# A nanobody against a PqqD family protein from Alteromonadaceae

Target: MPNKPNAVKLAESALVQKVSEEMVILDVNNGQYYTLNEVAADMVELVRLGSSTDEIVNAICSQYDAKESEVEADLHALLATLLDKQLVYSVD

Starting nanobody, numbered sequentially along its chain: QVQLQESGGGLVQAGGSLRLSCAASGNTDVTDNMGWYRQAPGKEREFVAAILWKGVTSYADSVKGRFTISRDNAKNTVYLQMNSLKPEDTAVYYCASTRDGYWGQGTQVTVSS

The two are predicted to dock like this:
Amino acid sequence: MPNKPNAVKLAESALVQKVSEEMVILDVNNGQYYTLNEVAADMVELVRLGSSTDEIVNAICSQYDAKESEVEADLHALLATLLDKQLVYSVD
Amino acid sequence: QVQLQESGGGLVQAGGSLRLSCAASGNTDVTDNMGWYRQAPGKEREFVAAILWKGVTSYADSVKGRFTISRDNAKNTVYLQMNSLKPEDTAVYYCASTRDGYWGQGTQVTVSS
């Protein structure tokens, strides 16, 4: 059993739109929307393209010169939130 | 509507190199965030590499260090440079965009031992 999702996909009910460097996710089922800052937006785009969580951490660390442990924690917090709101789902 | 067309596949010996191209036509904004994927016979399609519009790149562990994704915005084309090819890289390679969910037609890469 995975102790964290290795692969997730964006739900079809989650509509993504880029606003400047940020992202808005609209949940078409309930009309709620969520704003994501630049780094979170990049994380979500990599999720949409099919990167695993470890691959996303590596990409973000390279782009933003950030500590791996901090990026890993931020990604997992983001994914936990999106999973709870059913905006993403695990695919294995 | 955006059309994606892959090219550059072929037969190559192990250790060789190929460069795949994914050319987009139609609405140019859909080429912002792109990925490469591959599917070997009898296997599920798997992620290979991604590039975001600002240049952020991500790679599957199995290809990291051997494959390089890049983009030429003037040509609306994304490339996958594949070096040090192995027989297990044999697959049909597809590109896709996040905006439309469209896939290209695929290009066959066959790596012989």
């Amino acid at each position: 059993m995975p102790n964290k999702p290795n692969a997730v996909k964006l739900a079809e009910s989650a509509l993504v739109q880029k606003v400047s460097e940020e992202m808005v996710i609209l949940d078409v089922n309930n009309g709620q929307y969520y704003t994501l800052n630049e780094v979170a937006a990049d994380m979500v785009e990599l999720v949409r393209l099919g990167s695993s969580t470890d691959e996303i951490v590596n990409a973000i660390c390279s782009q933003y010169d950030a500590k791996e442990s901090e990026v890993e924690a931020d990604l997992h917090a983001l994914l936990a939130t999106l999973l709870d709101k059913q905006l993403v789902y695990s695919v294995d | 509507q955006v059309q994606l067309q892959e090219s550059g596949g072929g037969l190559v010996q192990a250790g060789g190199s190929l460069r795949l191209s994914c050319a987009a036509s139609g609405n140019t904004d859909v080429t912002d965030n792109m990925g490469w994927y591959r599917q070997a016979p009898g296997k599920e399609r798997e992620f290979v590499a991604a590039i975001l519009w600002k240049g952020v790149t991500s790679y599957a562990d199995s290809v990291k260090g051997r494959f390089t994704i890049s983009r030429d915005n003037a040509k609306n084309t994304v490339y996958l440079q594949m070096n040090s090819l192995k027989p297990e890289d044999t697959a049909v390679y597809y590109c896709a965009s996040t905006r439309d969910g469209y896939w290209g037609q695929g290009t066959q890469v066959t790596v012989s031992s």

All structures and binding outcomes here are computed predictions, not measurements.

## CDR2 and its neighbors

Q: What do the binder changes p.Met34Ile, p.Lys54Arg and p.Arg99Asp do to the starting design?

A: The modelled interface improves, and this mutant becomes the parent. In CDR2, Lys54 formed salt bridges with target Glu38 and Asp42 and a hydrogen bond to Tyr64. Arg54 instead bridges Glu21 and Asp42, bonds to the Glu21 backbone and rests against Glu38. Its broad, charged tip plausibly suits this acidic patch, though the accompanying changes, which make little contact, may contribute.

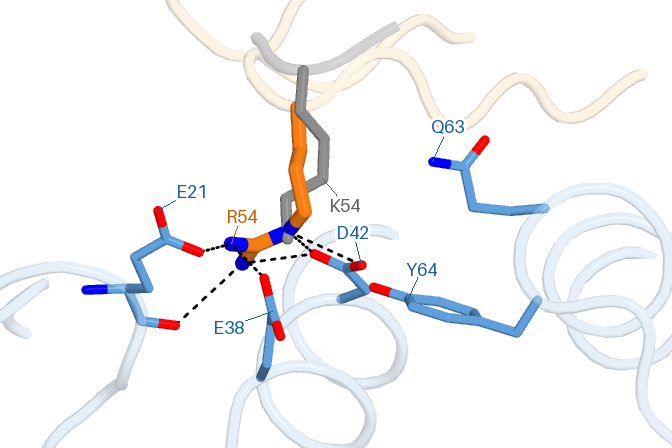
The p.Lys54Arg change near target Glu21, Glu38 and Asp42, with the old side chain gray, the new one orange and target residues blue. Each close-up shows one of several predicted models, with close polar atoms joined by dashes; the text goes by what most predictions agree on, which may be fewer bonds.

Q: How does a mutant with p.Ala50Ile and p.Tyr59Gly in CDR2 compare?

A: It underperforms in silico, so the parent stays. Ile50 lies against target Leu49 as alanine did, while Gly59 gives up a faint contact with Glu55. Binder Tyr37 loses its hold on Leu49 and binder Phe47 leaves target Gly50, despite new contacts elsewhere. Extra bulk beside Leu49 may displace the framework.

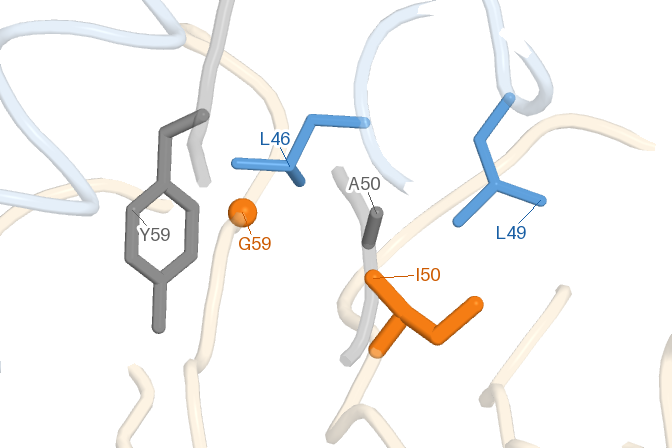
The changes p.Ala50Ile and p.Tyr59Gly, with target Leu46 and Leu49.

Q: What follows from p.Trp53Phe, p.Arg54Pro and p.Ser97Asn?

A: The predicted effect is strongly negative, and the mutant is dropped. Pro54, with no charge or hydrogen-bond donor, loses all of arginine's contacts with the acidic patch, the likeliest cause. Phe53 only grazes target Lys18, where tryptophan packed, and position 97 stays marginal.

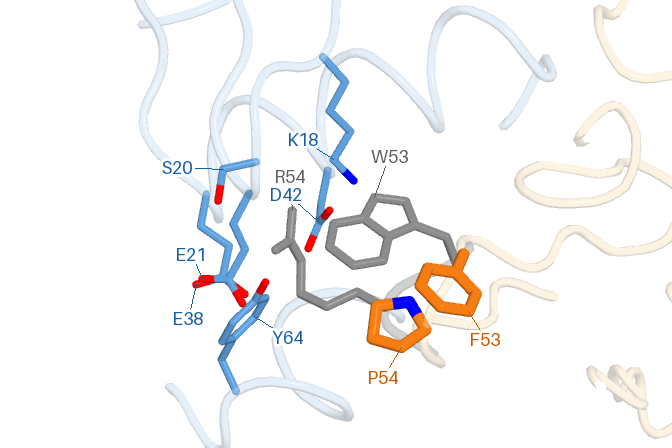
The changes p.Arg54Pro and p.Trp53Phe, with target Lys18, Glu21, Glu38 and Asp42.

Q: And p.Thr31Leu in CDR1 with p.Thr57Lys in CDR2?

A: The calculation favors this mutant, which becomes the parent. Direct contacts do not explain why: position 31 stays off the target and 57 only brushes target Ala59. Elsewhere, binder Arg54 gains hydrogen bonds to the target's Glu38 backbone and, through its own backbone, to Gln63. Binder Asn33 loses its bond to target Glu45.

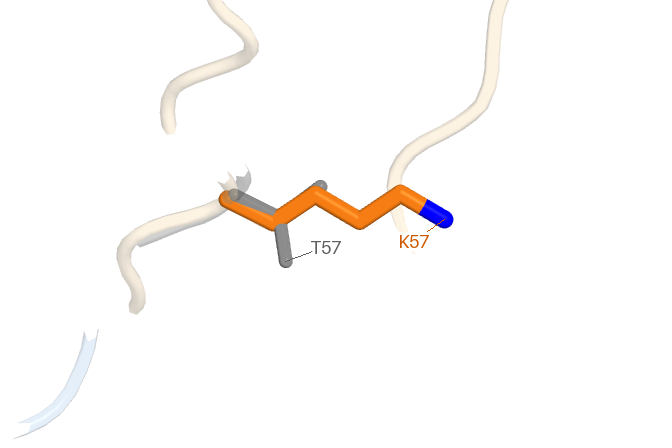
The p.Thr57Lys change, with no target residue close enough to draw.

## CDR3 and the surface around target Arg48 and Leu49

Q: How do p.Lys57Asp and p.Asp99Trp fare?

A: The modelled interface deteriorates sharply, so neither is kept. In the current parent, CDR3's Asp99 forms a salt bridge with target Lys9, bonds backbone to backbone with Arg48 and lies against Leu49. Neutral, bulky Trp99 merely skims Arg48. Asp57 remains peripheral, but brings negative charge toward a largely acidic face, which may also matter.

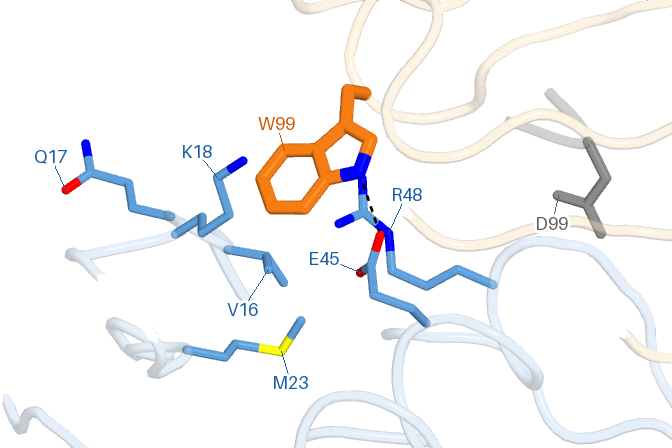
The p.Asp99Trp change near target Lys18, Glu45 and Arg48, with the parent overlaid on the new pose.

Q: What about p.Lys57Tyr, p.Ser58Asn and p.Thr98Glu?

A: The mutant is heavily disfavored and set aside, with no reliable binding pose predicted. The parent's Ser58 fits against target Leu46 and hydrogen-bonds to Ser51, a spot that may be too tight for asparagine. Positions 57 and 98 had only light contacts, but cannot be ruled out.

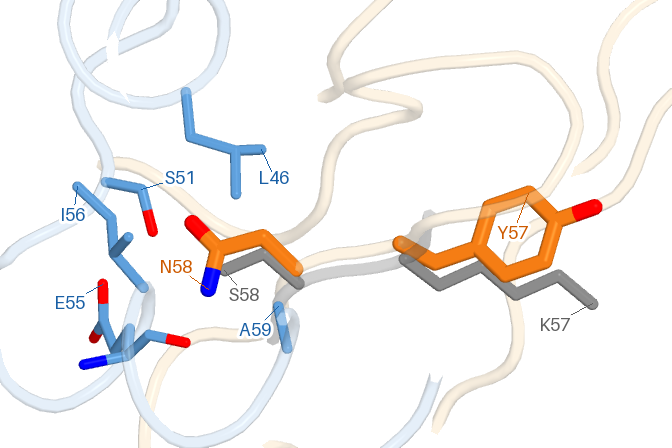
The changes p.Ser58Asn and p.Lys57Tyr on the parent's pose, with target Leu46, Ser51 and Ala59.

Q: What happens with p.Asp32Glu, p.Gly35Lys and p.Tyr59Phe?

A: They are expected to reduce affinity greatly, and the parent stands. Glu32 reaches target Lys18 for a new salt bridge, and Lys35 presses on Leu49, which glycine hardly met. Binder Tyr37 and Phe47 again lose target Leu49 and Gly50 respectively. Crowding is a plausible cause, although both mutants with this loss also replace Tyr59.

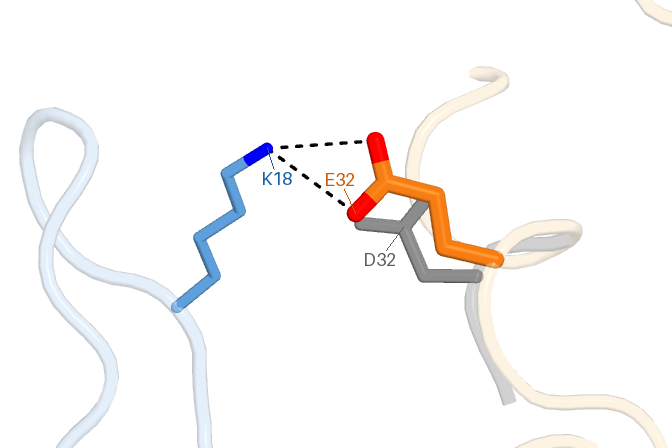
The p.Asp32Glu change beside target Lys18, with the parent overlaid on the new pose.

Q: How does the calculation treat p.Gly55Arg with p.Thr98Tyr?

A: It strongly disfavors the pair, which is discarded. Binder Gly55 sat lightly by target Gln63, and Thr98 by Arg48 and Leu49. Both replacements are much larger and might not fit, but without a dependable pose there are no new contacts to judge.

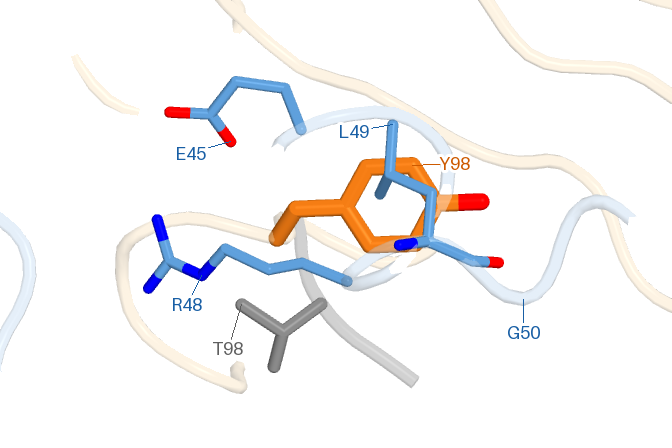
The p.Thr98Tyr change on the parent's pose, with target Glu45, Arg48 and Leu49.

## The loops facing target Lys18, Glu21 and Arg48

Q: What is the result of p.Asp32Phe, p.Gly35Leu and p.Arg54Glu?

A: The mutant underperforms badly in silico, has no credible pose and is dropped. Glu54 would put a negative charge among target Glu21, Glu38 and Asp42, so repulsion is likely. Added bulk in CDR1, near target Lys18 and Leu49, could compound it.

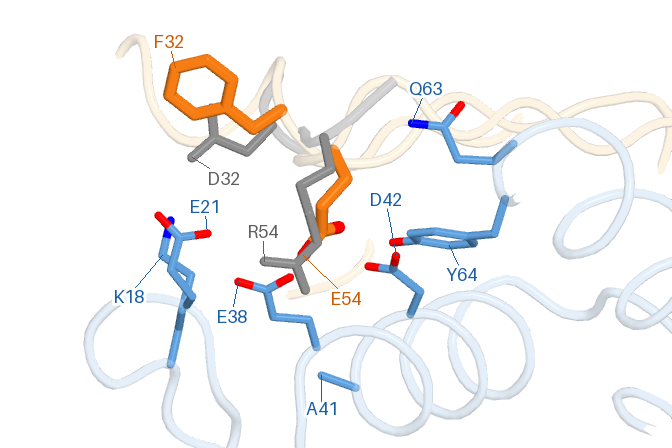
The changes p.Arg54Glu and p.Asp32Phe on the parent's pose, with target Lys18, Glu21, Glu38 and Asp42.

Q: How do p.Trp53Gln, p.Gly55Asp and p.Ser97Gly compare with the parent?

A: The predicted effect is roughly neutral, and the parent is retained. Gln53 hydrogen-bonds to target Lys18 where tryptophan packed against it, while positions 55 and 97 stay at the fringe. An aromatic ring at 53 appears dispensable.

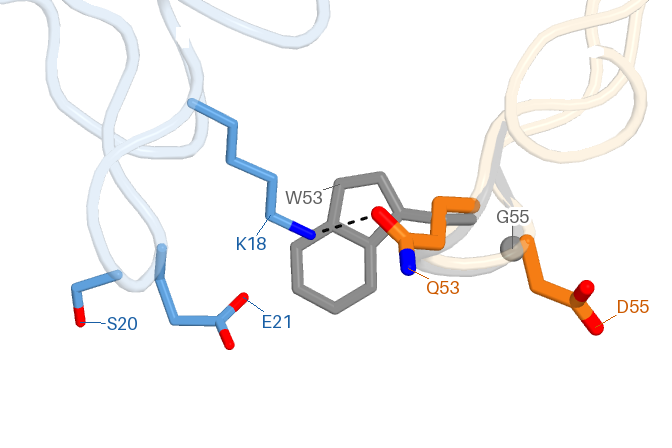
The changes p.Trp53Gln and p.Gly55Asp, with target Lys18, Ser20 and Glu21.

Q: What do p.Lys57Thr and p.Thr98Ile do?

A: The modelled interface deteriorates, so the parent stays. Ile98 makes fuller hydrophobic contact with target Leu49 than threonine did, but binder Asp99 now lies near the like-charged target Glu45. Thr57 still only brushes target Ala59, yet it undoes part of an earlier gain. The contacts do not settle which change is responsible.

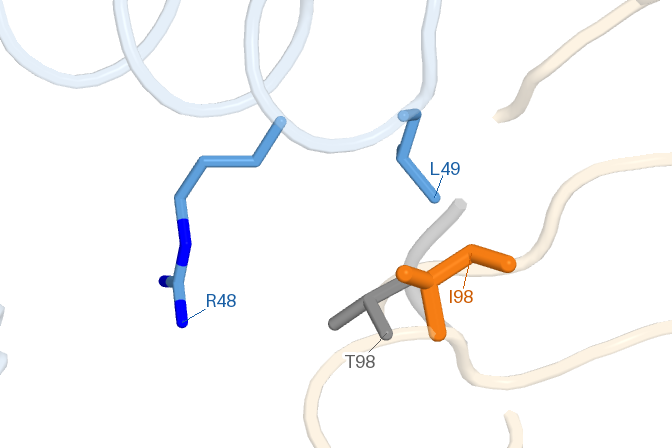
The p.Thr98Ile change beside target Arg48 and Leu49.

## The helical face around target Asp42 and Leu46

Q: How does the combination p.Asn33Arg, p.Ser58Asp and p.Tyr59Val fare?

A: Its predicted effect is severely negative, with no trustworthy pose, and it is not kept. Asp58 would place a charge against hydrophobic target Leu46 and near Glu55. Arg33 might have complemented target Glu45, which asparagine lay against, but any such benefit fails to rescue the mutant.

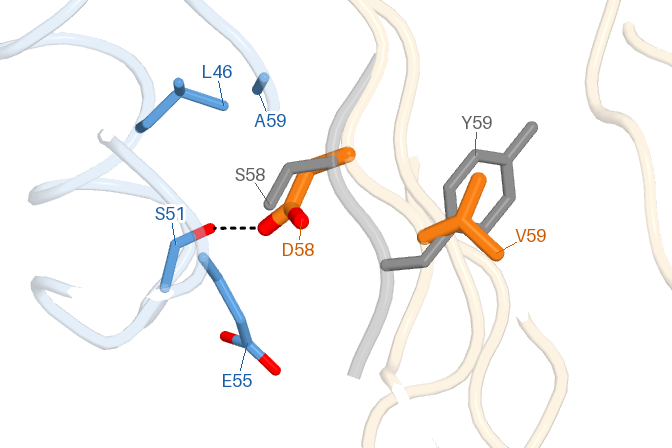
The changes p.Ser58Asp and p.Tyr59Val, with target Leu46, Ser51 and Glu55.

Q: What comes of p.Val56Leu and p.Asp99Tyr?

A: The calculation disfavors them, leaving the parent in place. Leu56 adds target Ile60 to valine's contacts with Asp42, Ala59 and Gln63, but binder Arg54 loses its Glu21 salt bridge and Gln63 bond. Tyr99 rests on target Arg48 and forfeits aspartate's salt bridge. Either loss could outweigh the extra packing.

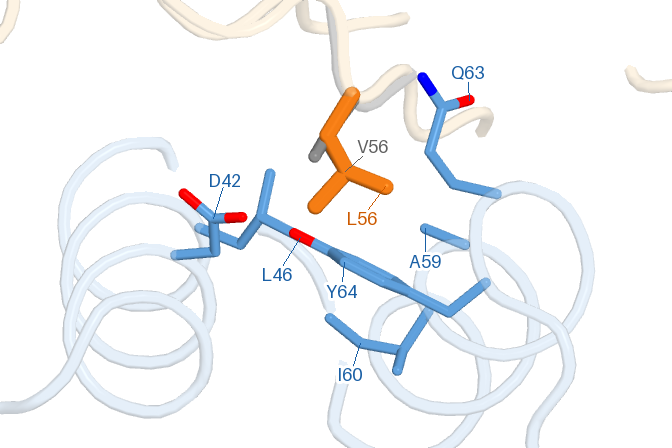
The p.Val56Leu change among target Asp42, Ala59, Ile60 and Gln63.

Q: And p.Asn33His, p.Val56Lys and p.Asp99Glu?

A: These are expected to reduce affinity sharply and are discarded. No convincing pose emerges, so explanations are tentative. Lys56 would push a long, charged chain into valine's partly hydrophobic niche, and even the charge-preserving Glu99 might upset CDR3's fit.

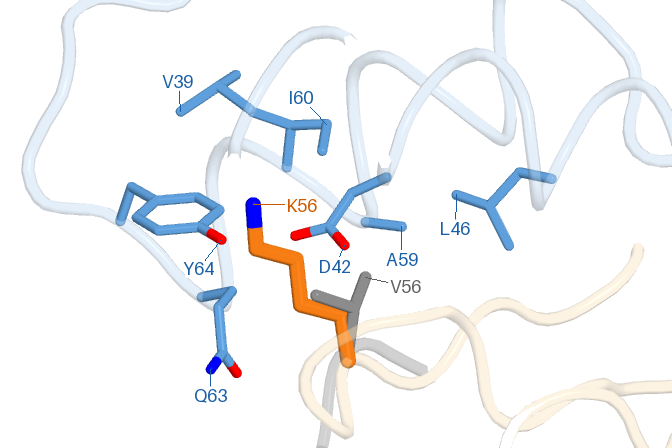
The p.Val56Lys change on the parent's pose, with target Asp42, Leu46, Ala59 and Gln63.

Q: What is the effect of p.Leu52Met with p.Thr98Asn?

A: The modelled interface deteriorates markedly, and the parent remains. Leu52 in CDR2 lies across target Asp42, Glu45 and Leu46, whereas Met52 trades Asp42 for Leu49. Asn98 is as marginal as threonine. Leucine's branched shape may fit this helix better, though these modest shifts hardly explain so large a drop.

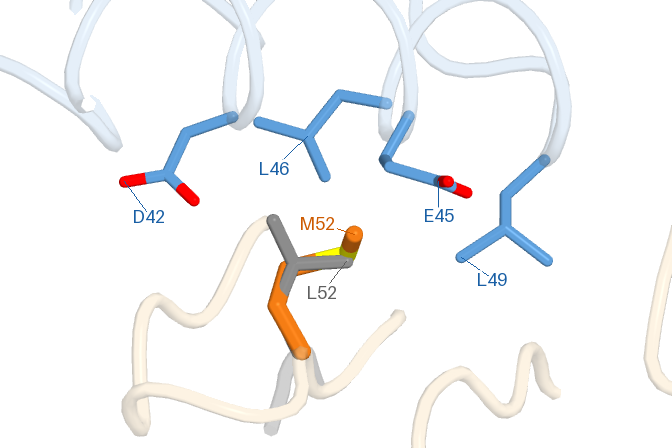
The p.Leu52Met change, with target Asp42, Glu45, Leu46 and Leu49.

Q: How do p.Val56Phe and p.Tyr59His perform?

A: They underperform by a wide margin in silico and are dropped. Phe56 extends valine's reach to target Leu46, Ile60 and Tyr64, while His59 stays peripheral. Binder Arg54 gains a bond to Tyr64 but loses those to Gln63 and the Glu21 backbone. As with leucine, a larger residue at 56 may disturb the arginine.

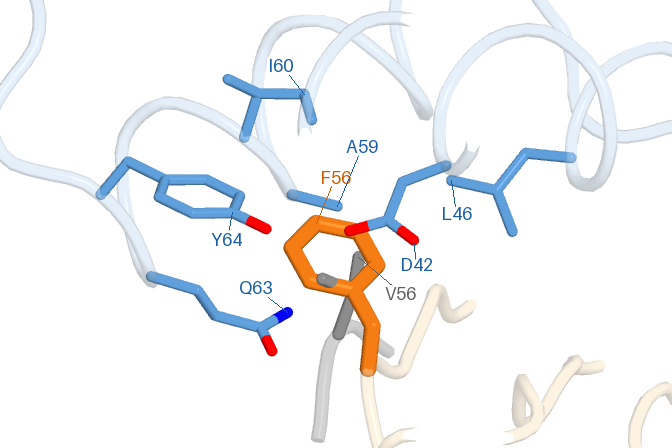
The p.Val56Phe change among target Leu46, Ala59, Ile60, Gln63 and Tyr64.

## CDR3 and the tip of CDR2

Q: What do p.Trp53Lys, p.Thr98Ile and p.Asp100Tyr do together?

A: They are expected to enhance affinity, and all are carried forward. Ile98 packs against target Arg48 and Leu49, which threonine only grazed. Lys53 gives up tryptophan's contact with target Lys18, and binder Asp99 now forms a salt bridge there, despite lying near target Glu45. Position 100 remains off the target. Ile98 also appeared in a disfavored mutant, so credit belongs to the combination.

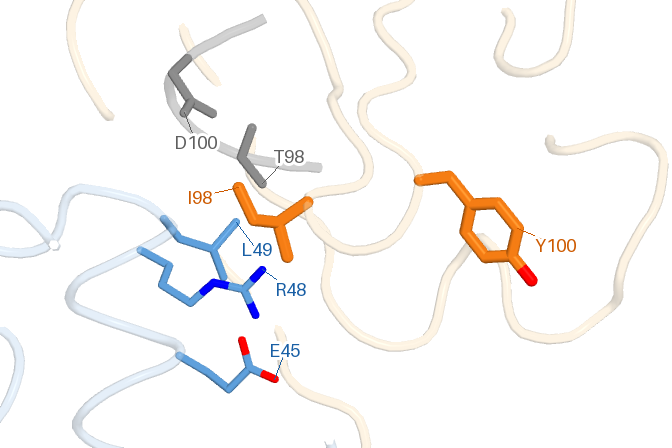
The changes p.Thr98Ile and p.Asp100Tyr, with target Glu45, Arg48 and Leu49.

## What the target wants from a binder

This mutant is the best overall, with a confidently modelled interface that far outperforms the start in silico: QVQLQESGGGLVQAGGSLRLSCAASGNTDVLDNIGWYRQAPGKEREFVAAILKRGVKSYADSVKGRFTISRDNAKNTVYLQMNSLKPEDTAVYYCASIDYGYWGQGTQVTVSS

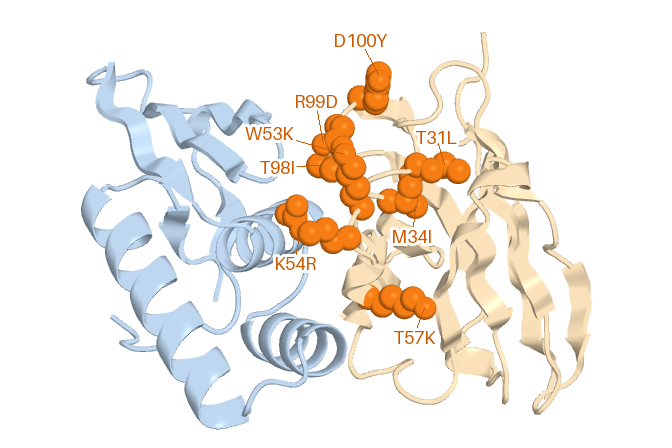
The final complex, with the target pale blue, the binder pale orange and side chains that differ from the start as orange spheres.

Because changes came in groups, each preference is an inference. The predictions favor arginine at binder position 54, facing target Glu21, Glu38 and Asp42. Beside it, they favor compact side chains on the helical face: Leu52 against target Glu45 and Leu46, Val56 against Ala59 and Gln63, and Ser58 bonding to Ser51.

Target Leu49 is the other focus. The favored designs keep binder Gly35 and Ala50 small, with Tyr37 holding Leu49 and Phe47 covering target Gly50. In CDR3, the best design pairs hydrophobic Ile98 with Asp99, which can reach a target lysine. Binder Lys57 and Tyr59 seem worth retaining despite scant contact, while position 53 appears tolerant.

The calculation disfavors mutants with proline or an acid at 54, larger residues at 35, 50, 56 or 58, or an aromatic at 99. Extra contacts tend not to pay when they come at the expense of binder Arg54 or Tyr37.